The starting design is a 64-residue minibinder that lays three helices against its target, a reverse transcriptase zinc-binding domain-containing protein from Brassiceae.

Target sequence: MEVGVFNRQGQEKWRNYSSTFTTIALTDARWINNGKTQRSFSSSYVYHSLLPHTPKVPWYPLIWIKKGIPKHKTLAWLMLLNRSPTRDRLLSWGLQTDPLCLLCNRENESRNHLFFSCTYSASVWNHFSIRLGINSPSASWDDVAHSLLSQSGSRHRNYLSIVTWQATIYDLWWERNDRLHRGNHPSPDLTIKKISSAIKNRISENNPLASELIQLWFSLFPA

Starting binder: SKKIEILLSSIEKQRGFLAILFGPEEAEEILKQLKKSKDEKRLEKVQKDVQEDADIFYFMLKNN

Backbone model:
Amino acid sequence: MEVGVFNRQGQEKWRNYSSTFTTIALTDARWINNGKTQRSFSSSYVYHSLLPHTPKVPWYPLIWIKKGIPKHKTLAWLMLLNRSPTRDRLLSWGLQTDPLCLLCNRENESRNHLFFSCTYSASVWNHFSIRLGINSPSASWDDVAHSLLSQSGSRHRNYLSIVTWQATIYDLWWERNDRLHRGNHPSPDLTIKKISSAIKNRISENNPLASELIQLWFSLFPA
Amino acid sequence: SKKIEILLSSIEKQRGFLAILFGPEEAEEILKQLKKSKDEKRLEKVQKDVQEDADIFYFMLKNN
């Protein structure tokens, strides 16, 4: 299911990039019923109208991008809130699981490791980030996210950077899950090809008046 | 206890969400391990985490 892009004026939502604050913003919506507050879940637009005026959350552009891939946005949002069940989180649930990253089998799995300090993940992400001109002080989650937010490139390059970042997160997560069931582990080159195909397919859809994204992609990723 | 049964039932309602996230085989292993737990406080944490994660996921699908 795909929801339309939010209007900036009508969709200002979150004040700060914080998992606690974001959770409050999403789950603390209330309905007034006969003058009394109810504890029912409500949509984000009702929640926004009930809270004090707040500025836009700083990570808003990383998730609410027009013409993105819905499943990529959804997973990126869970990762951004640090709520995806990586092995460190599963261990905190008391589950019996190996703490090691399934992609590299050398270090413990966490969000920072998967995205993108893991040697496998870094191979995939560096292929895209170098060519897109994304300069990050480190491979940590926060540094990469901040670098994407502070990009000074063209609108088209910023779009490609964000959708490629989301696709990279998604395909690394898919590969990580798949390794629970397969003995053969594809190289980073195969994962790079999968991500590239997904992006090319997406930018080719529903944009009949403009080929600028396709031309820009091939200029950055020739043959 | 009765509260453990309620917590496990609530977590199990999110079987579909867990299967989307992990694939169906891993989701069943997670549920199997949780069903063996007698730690009420741990199950409260898991139920809250799973429910909040699912709420975020389905909210995103409806509004994106």
């Amino acid at each position: 299911m795909e929801v339309g892009v939010f209007n900036r004026q009508g969709q200002e939502k979150w004040r700060n990039y914080s998992s606690t604050f974001t959770t409050i913003a999403l789950t603390d919506a209330r309905w007034i019923n006969n003058g009394k507050t109810q504890r029912s879940f409500s949509s984000s637009y009702v929640y926004h109208s009930l809270l004090p005026h707040t500025p836009k959350v700083p990570w808003y552009p990383l998730i609410w991008i027009k013409k993105g891939i819905p499943k990529h946005k959804t997973l990126a949002w869970l990762m951004l809130l640090n709520r995806s069940p990586t092995r460190d989180r599963l261990l905190s649930w008391g589950l019996q699981t190996d703490p090691l990253c399934l992609l590299c089998n050398r270090e413990n799995e966490s969000r920072n490791h998967l995205f993108f300090s893991c040697t496998y993940s870094a191979s995939v992400w560096n292929h895209f980030s170098i060519r897109l001109g994304i300069n990050s002080p480190s491979a940590s989650w926060d540094d990469v996210a901040h670098s994407l937010l502070s990009q000074s490139g063209s609108r088209h390059r910023n779009y490609l950077s964000i959708v490629t970042w989301q696709a990279t997160i998604y395909d690394l997560w898919w590969e990580r899950n798949d390794r629970l069931h397969r003995g053969n582990h594809p190289s980073p080159d195969l994962t790079i090809k999968k991500i590239s195909s997904a992006i090319k397919n997406r930018i080719s859809e529903n944009n009949p008046l403009a080929s600028e994204l396709i031309q820009l992609w091939f200029s950055l990723f020739p043959a | 206890s009765k509260k453990i049964e309620i917590l496990l039932s609530s977590i199990e309602k999110q079987r579909g969400f867990l299967a989307i996230l992990f694939g169906p085989e891993e989701a069943e292993e997670i549920l199997k391990q949780l069903k063996k737990s007698k730690d009420e406080k741990r199950l409260e944490k898991v139920q809250k985490d799973v429910q909040e994660d699912a709420d975020i996921f389905y909210f995103m699908l409806k509004n994106n």

Binder helix 1 sets L21 and F22 against target P85, while helix 2 reaches target L95, Q96, L180 and H181. Helix 3 runs from target W93, past R89 and R83, to a largely nonpolar patch around W77. All structures and binding outcomes here are computed predictions, untested by experiment. Each round mutates the baseline, the best design so far.

Is a colleague justified in thinking that N to H at position 63 weakens binding? No, predicted binding is comparable, and the baseline stays. In the binder's tail, N63 only grazes target G4, F6 and W64, and histidine finds no lasting partner. The pose shifts, bringing binder I30 onto target L90, but there seems to be little to lose at position 63 itself.

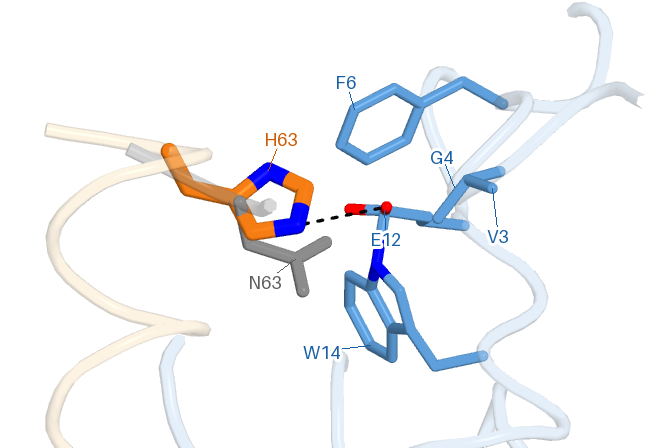
N to H at position 63, with the old side chain gray, the new one orange, and target residues including G4 and F6 blue. Here and below, any dashes link polar atoms that lie close in one sampled model; the text follows the consensus of the predictions, so the two can differ.

Is binding gained or reduced with N to T at position 64? Neither, by prediction, so the baseline stands. Binder N64 makes a backbone hydrogen bond with target V3 and rests on target W64, whereas threonine just brushes target W64, P70, K73 and T74. In the shifted pose binder F59 meets target Y47, which may offset the loss.

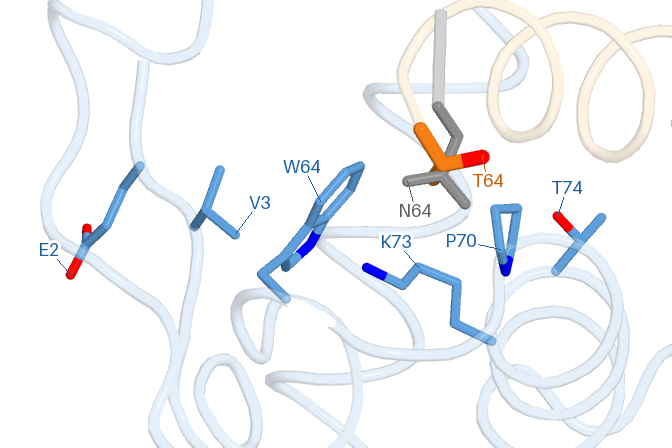
N to T at position 64, near target V3, W64 and P70.

K to V at position 45, E to D at 52 and F to Y at 59: keep or toss? Either, as modelled binding is about the same; the baseline is retained. Along helix 3, position 45 lets go of target S92, and 59 trades packing on target F41 for glancing contact with S43 and W64. The shorter acid at 52 still pairs with target R83, perhaps preserving what matters most among the three.

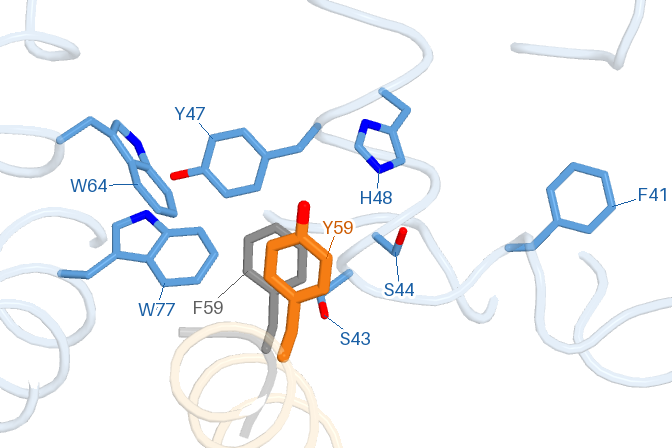
F to Y at position 59, near target F41, S43 and W64.

Would you say that D to A at position 53 makes binding tighter or looser? Looser, in the prediction, and it is dropped. Binder D53, midway along helix 3, forms salt bridges with target R83 and R89. The variant has no reliable pose, but alanine cannot balance either arginine's charge, a likely reason for the decline.

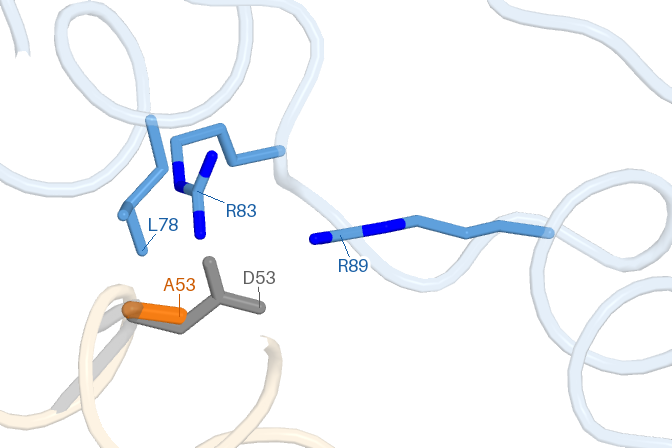
D to A at position 53, laid onto the baseline pose beside target L78, R83 and R89.

Does L to K at position 21 improve recognition of the target? No, predicted recognition worsens, and leucine stays. Binder L21 lies against target P85, with backbone hydrogen bonds to W173 and N177. The variant cannot be placed with confidence; plausibly, lysine's charge is costly to bury where a nonpolar side chain sits comfortably.

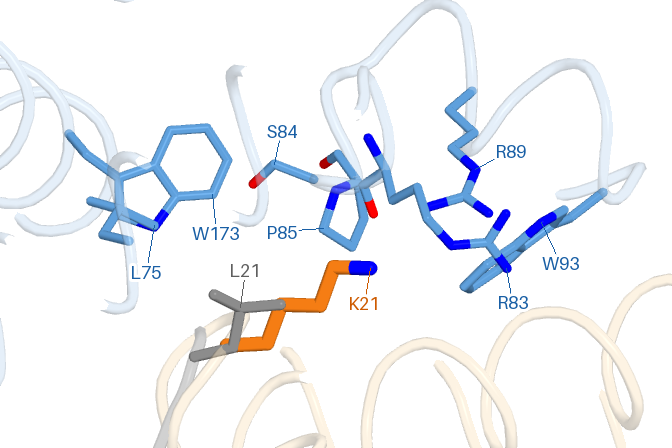
L to K at position 21, laid onto the baseline pose near target L75, P85 and W173.

What is the outcome of Q to S at position 33, F to W at 59 and M to D at 60? A reduction in expected binding, so the set is discarded. Binder Q33 contacts target L95 and Q96, binder F59 meets target F41, and binder M60 nestles among target W64, K73, T74 and W77. An acid in place of that well-packed methionine is a natural suspect, but no dependable pose emerges and no mutation is isolated.

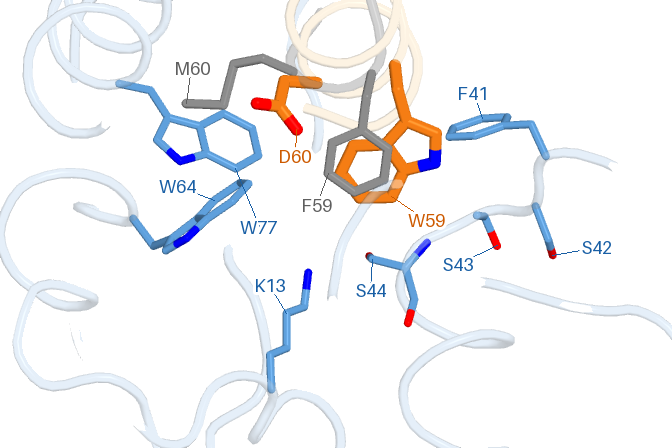
F to W at position 59 and M to D at 60, laid onto the baseline pose near target F41, W64 and W77.

Is it true, as a colleague thinks, that I to M at position 56 gives poorer binding? Yes, according to the prediction, and isoleucine remains. Binder I56 fits against target W77, L78 and L81, while the variant's placement is uncertain. Methionine is also nonpolar, so the patch may prefer isoleucine's branched, less flexible shape.

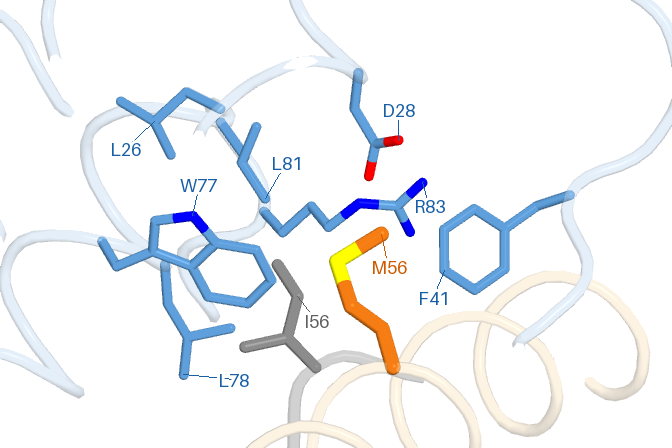
I to M at position 56, with target W77, L78 and L81.

Is binding gained or reduced with K to G at position 45, D to Y at 49 and I to S at 56? Reduced, as computed, and none is kept. Binder K45 touches target S92, and binder D49 forms a salt bridge with target R89 and a hydrogen bond with W93. Without a trustworthy new pose, several causes remain possible: glycine can loosen a helix, tyrosine lacks the charge, and serine offers little to the target's W77 patch.

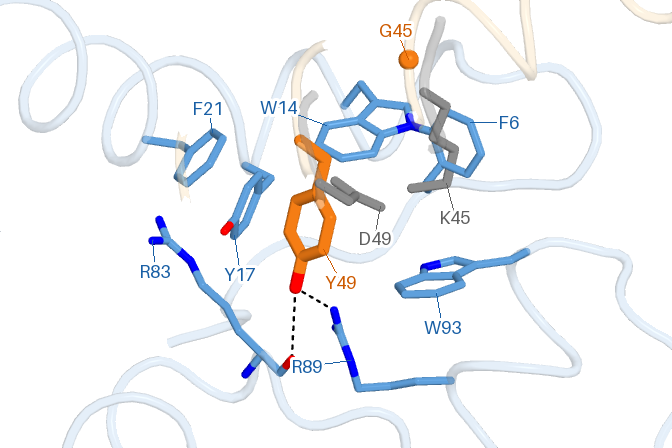
D to Y at position 49 and K to G at 45, with target R83, R89 and W93.

L to P at position 21, I to A at 30, R to E at 42 and F to Y at 59: keep or toss? Toss; predicted binding worsens. The original residues lean on target P85, L95, W93 and F41, respectively, and the variant has no clear placement. Proline may distort helix 1 and alanine may leave a gap beside target L95, though the effects cannot be separated.

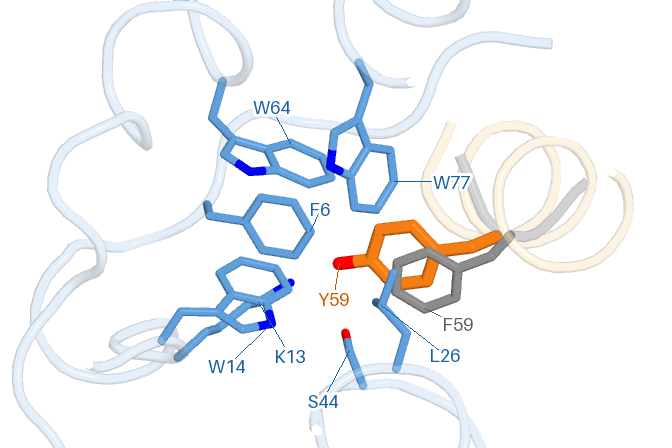
F to Y at position 59, laid onto the baseline pose near target S44, W64 and W77.

Could you tell me whether E to V at position 26 tightens or loosens binding? It is predicted to tighten it, and this becomes the baseline. Both side chains reach from helix 2 to target L180, but valine offers that leucine a wholly nonpolar partner, probably a better match than an acid. The pose also shifts, and binder R42 gains a hydrogen bond to the backbone of target G94.

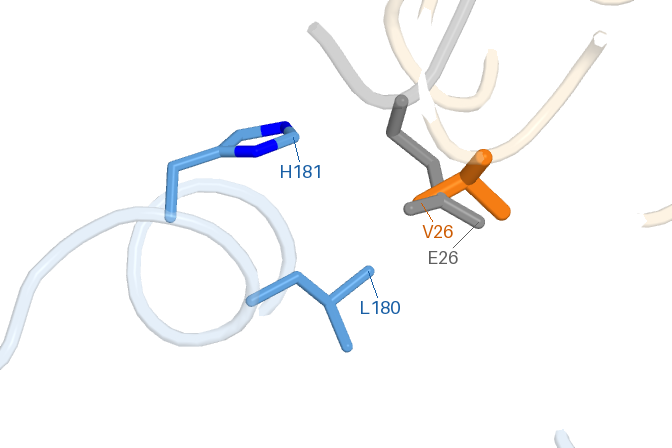
E to V at position 26, beside target L180 and H181.

Does recognition improve with I to W at position 20, L to M at 21, V to I at 46 and D to E at 49? Yes, modelled recognition improves, and all four carry forward. Where binder I20 only skims target W174, the broad tryptophan ring covers target T74, L75 and L78. Binder M21 keeps leucine's packing on target L78 and P85, while its backbone hydrogen bond moves from N177 to W173.

On helix 3, I46 still meets target W93, and E49 retains the bonds to target R89 and W93, though with less packing. As the pose adjusts, binder D53 gains target L78 and binder R42 loses its bond to target G94. The added nonpolar coverage may explain the gain, but the credit belongs to the set.

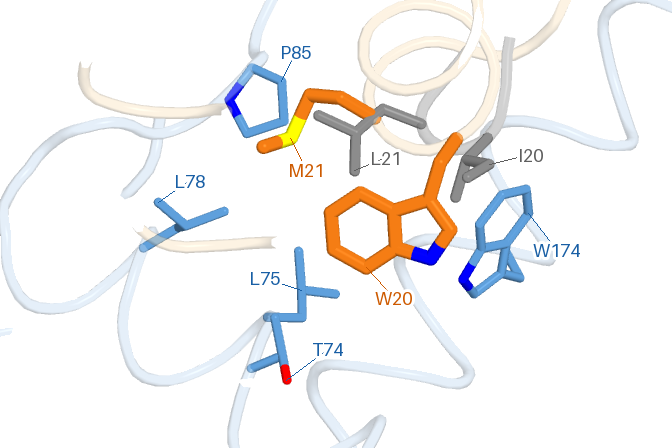
I to W at position 20 and L to M at 21, with target T74, L75, L78 and P85.

What comes of R to Y at position 42, I to M at 46, D to L at 55 and F to V at 57? A large reduction in predicted binding, leaving the baseline in place. Binder R42 and I46 both rest on target W93, binder D55 meets target W31, and binder F57 lightly touches target T74. Changing two partners of W93 at once may spoil the fit, but there is no reliable pose to confirm it.

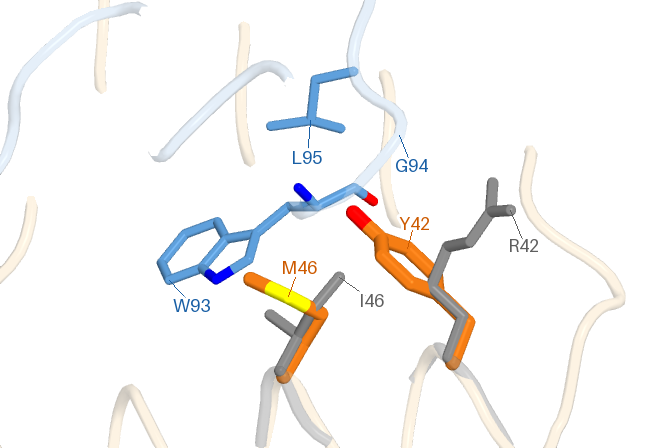
R to Y at position 42 and I to M at 46, laid onto the baseline pose by target W93, G94 and L95.

A colleague expects poorer binding from L to F at position 34, E to A at 49, D to H at 55 and N to E at 64; do you agree? Yes, computed binding is far poorer, and the set is dropped. Binder L34, D55 and N64 sit against target L95, W31 and P70, respectively, and the new contacts are uncertain. Alanine at 49 cannot keep the bonds to target R89 and W93, a plausible cost. This round and the previous one also both replace binder D55, which may contribute.

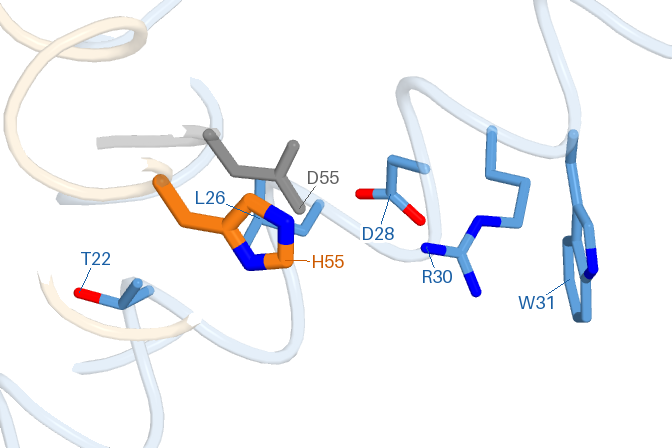
D to H at position 55, with target D28, R30 and W31.

Is binding gained or reduced with R to M at position 42, F to L at 57 and N to W at 64? Gained, in the prediction, giving a new baseline. Binder M42 holds on to target W93 but not G94, binder L57 still only grazes target T74, and the binder's new W64 takes over the contact with target P70. The pose shifts, yet the partners change too little to explain the gain. Methionine against tryptophan, and an aromatic ring against proline, may simply be better matches.

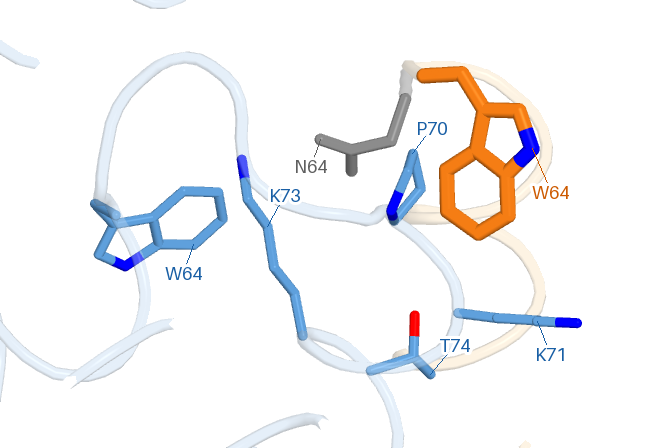
N to W at binder position 64, near target P70, K71 and K73.

Y to N at position 58, N to M at 63 and W to N at 64: keep or toss? Toss; expected binding worsens. Position 58 has no stable target partner either way. Binder M63 gains packing on target Y47 and W64, and the shifted pose brings binder D55 and I56 onto target F41 and L81. However, binder N64 merely brushes target P70 and K73, and binder M21 loses target L75. These losses may outweigh the new contacts.

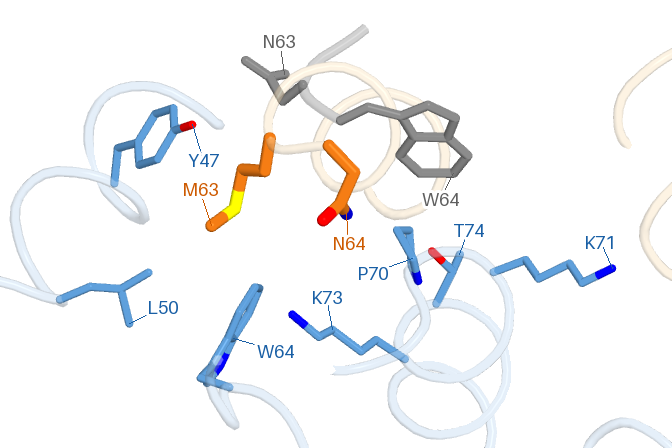
N to M at position 63 and W to N at 64, with target Y47, W64 and P70.

Would you expect tighter or looser binding from I to Q at position 56? Far looser, as modelled, so isoleucine stays. Glutamine gives up target W77 and L78 and meets L81 instead. The pose moves, and on helix 1, M21 loses both target L75 and its backbone hydrogen bond to W173. Together with the methionine result, this suggests that position 56 needs the proper shape as well as nonpolar character.

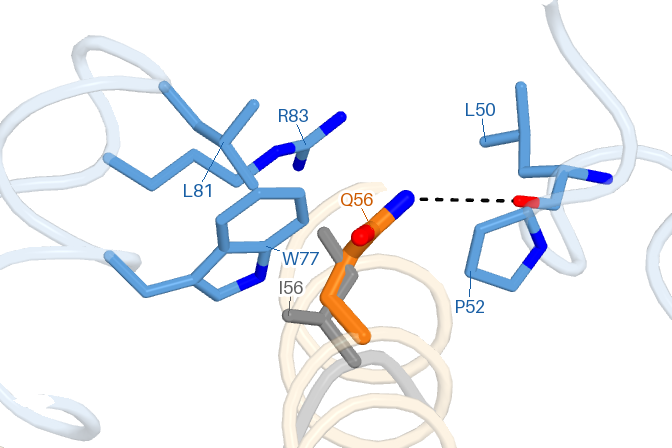
I to Q at position 56, with the old binder laid onto the new pose near target W77, L81 and R83.

The best design comes from round 14 and is predicted to bind far better than the start, with a confidently modelled interface. It carries W20, M21, V26, M42, I46, E49, L57 and W64.

Final binder: SKKIEILLSSIEKQRGFLAWMFGPEVAEEILKQLKKSKDEKMLEKIQKEVQEDADILYFMLKNW

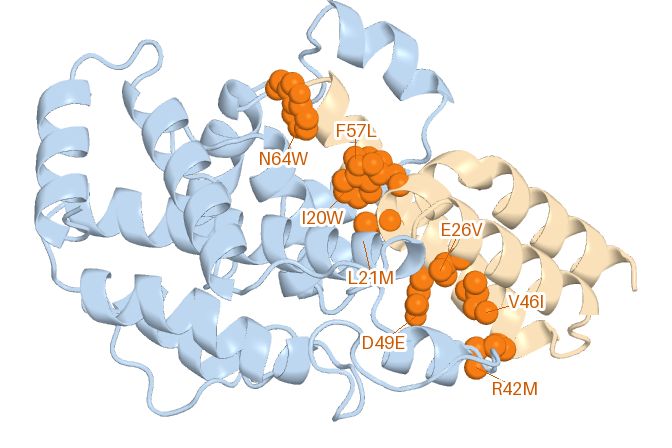
The final complex, with the target pale blue, the binder pale orange, and side chains that differ from the start as orange spheres.

For this target, the predictions favor an acidic center flanked by nonpolar packing. Binder positions 49, 52 and 53 supply acids to target R83 and R89, with the clearest evidence for D53; either acid appears acceptable at 49 and 52. On one side, position 56 favors isoleucine against target W77 and L78, with binder F59 and M60 also on W77. On the other, binder F22, M42, I46 and V50 gather around target W93, and binder I30 and L34 cover target L95. Position 21 suits leucine or methionine against target P85, while binder E25 and Q33 add hydrogen bonds to target H181 and Q96.

Valine is favored over glutamate at 26. Tryptophans at 20 and 64 belong to favorable sets but are not tested alone, and neither 20 nor 26 is among the final model's main contacts. The predictions argue against removing the central acids, putting lysine at 21, or exchanging I56 for a flexible or polar side chain, and more tentatively against proline at 21, an acid at 60, or replacing D55.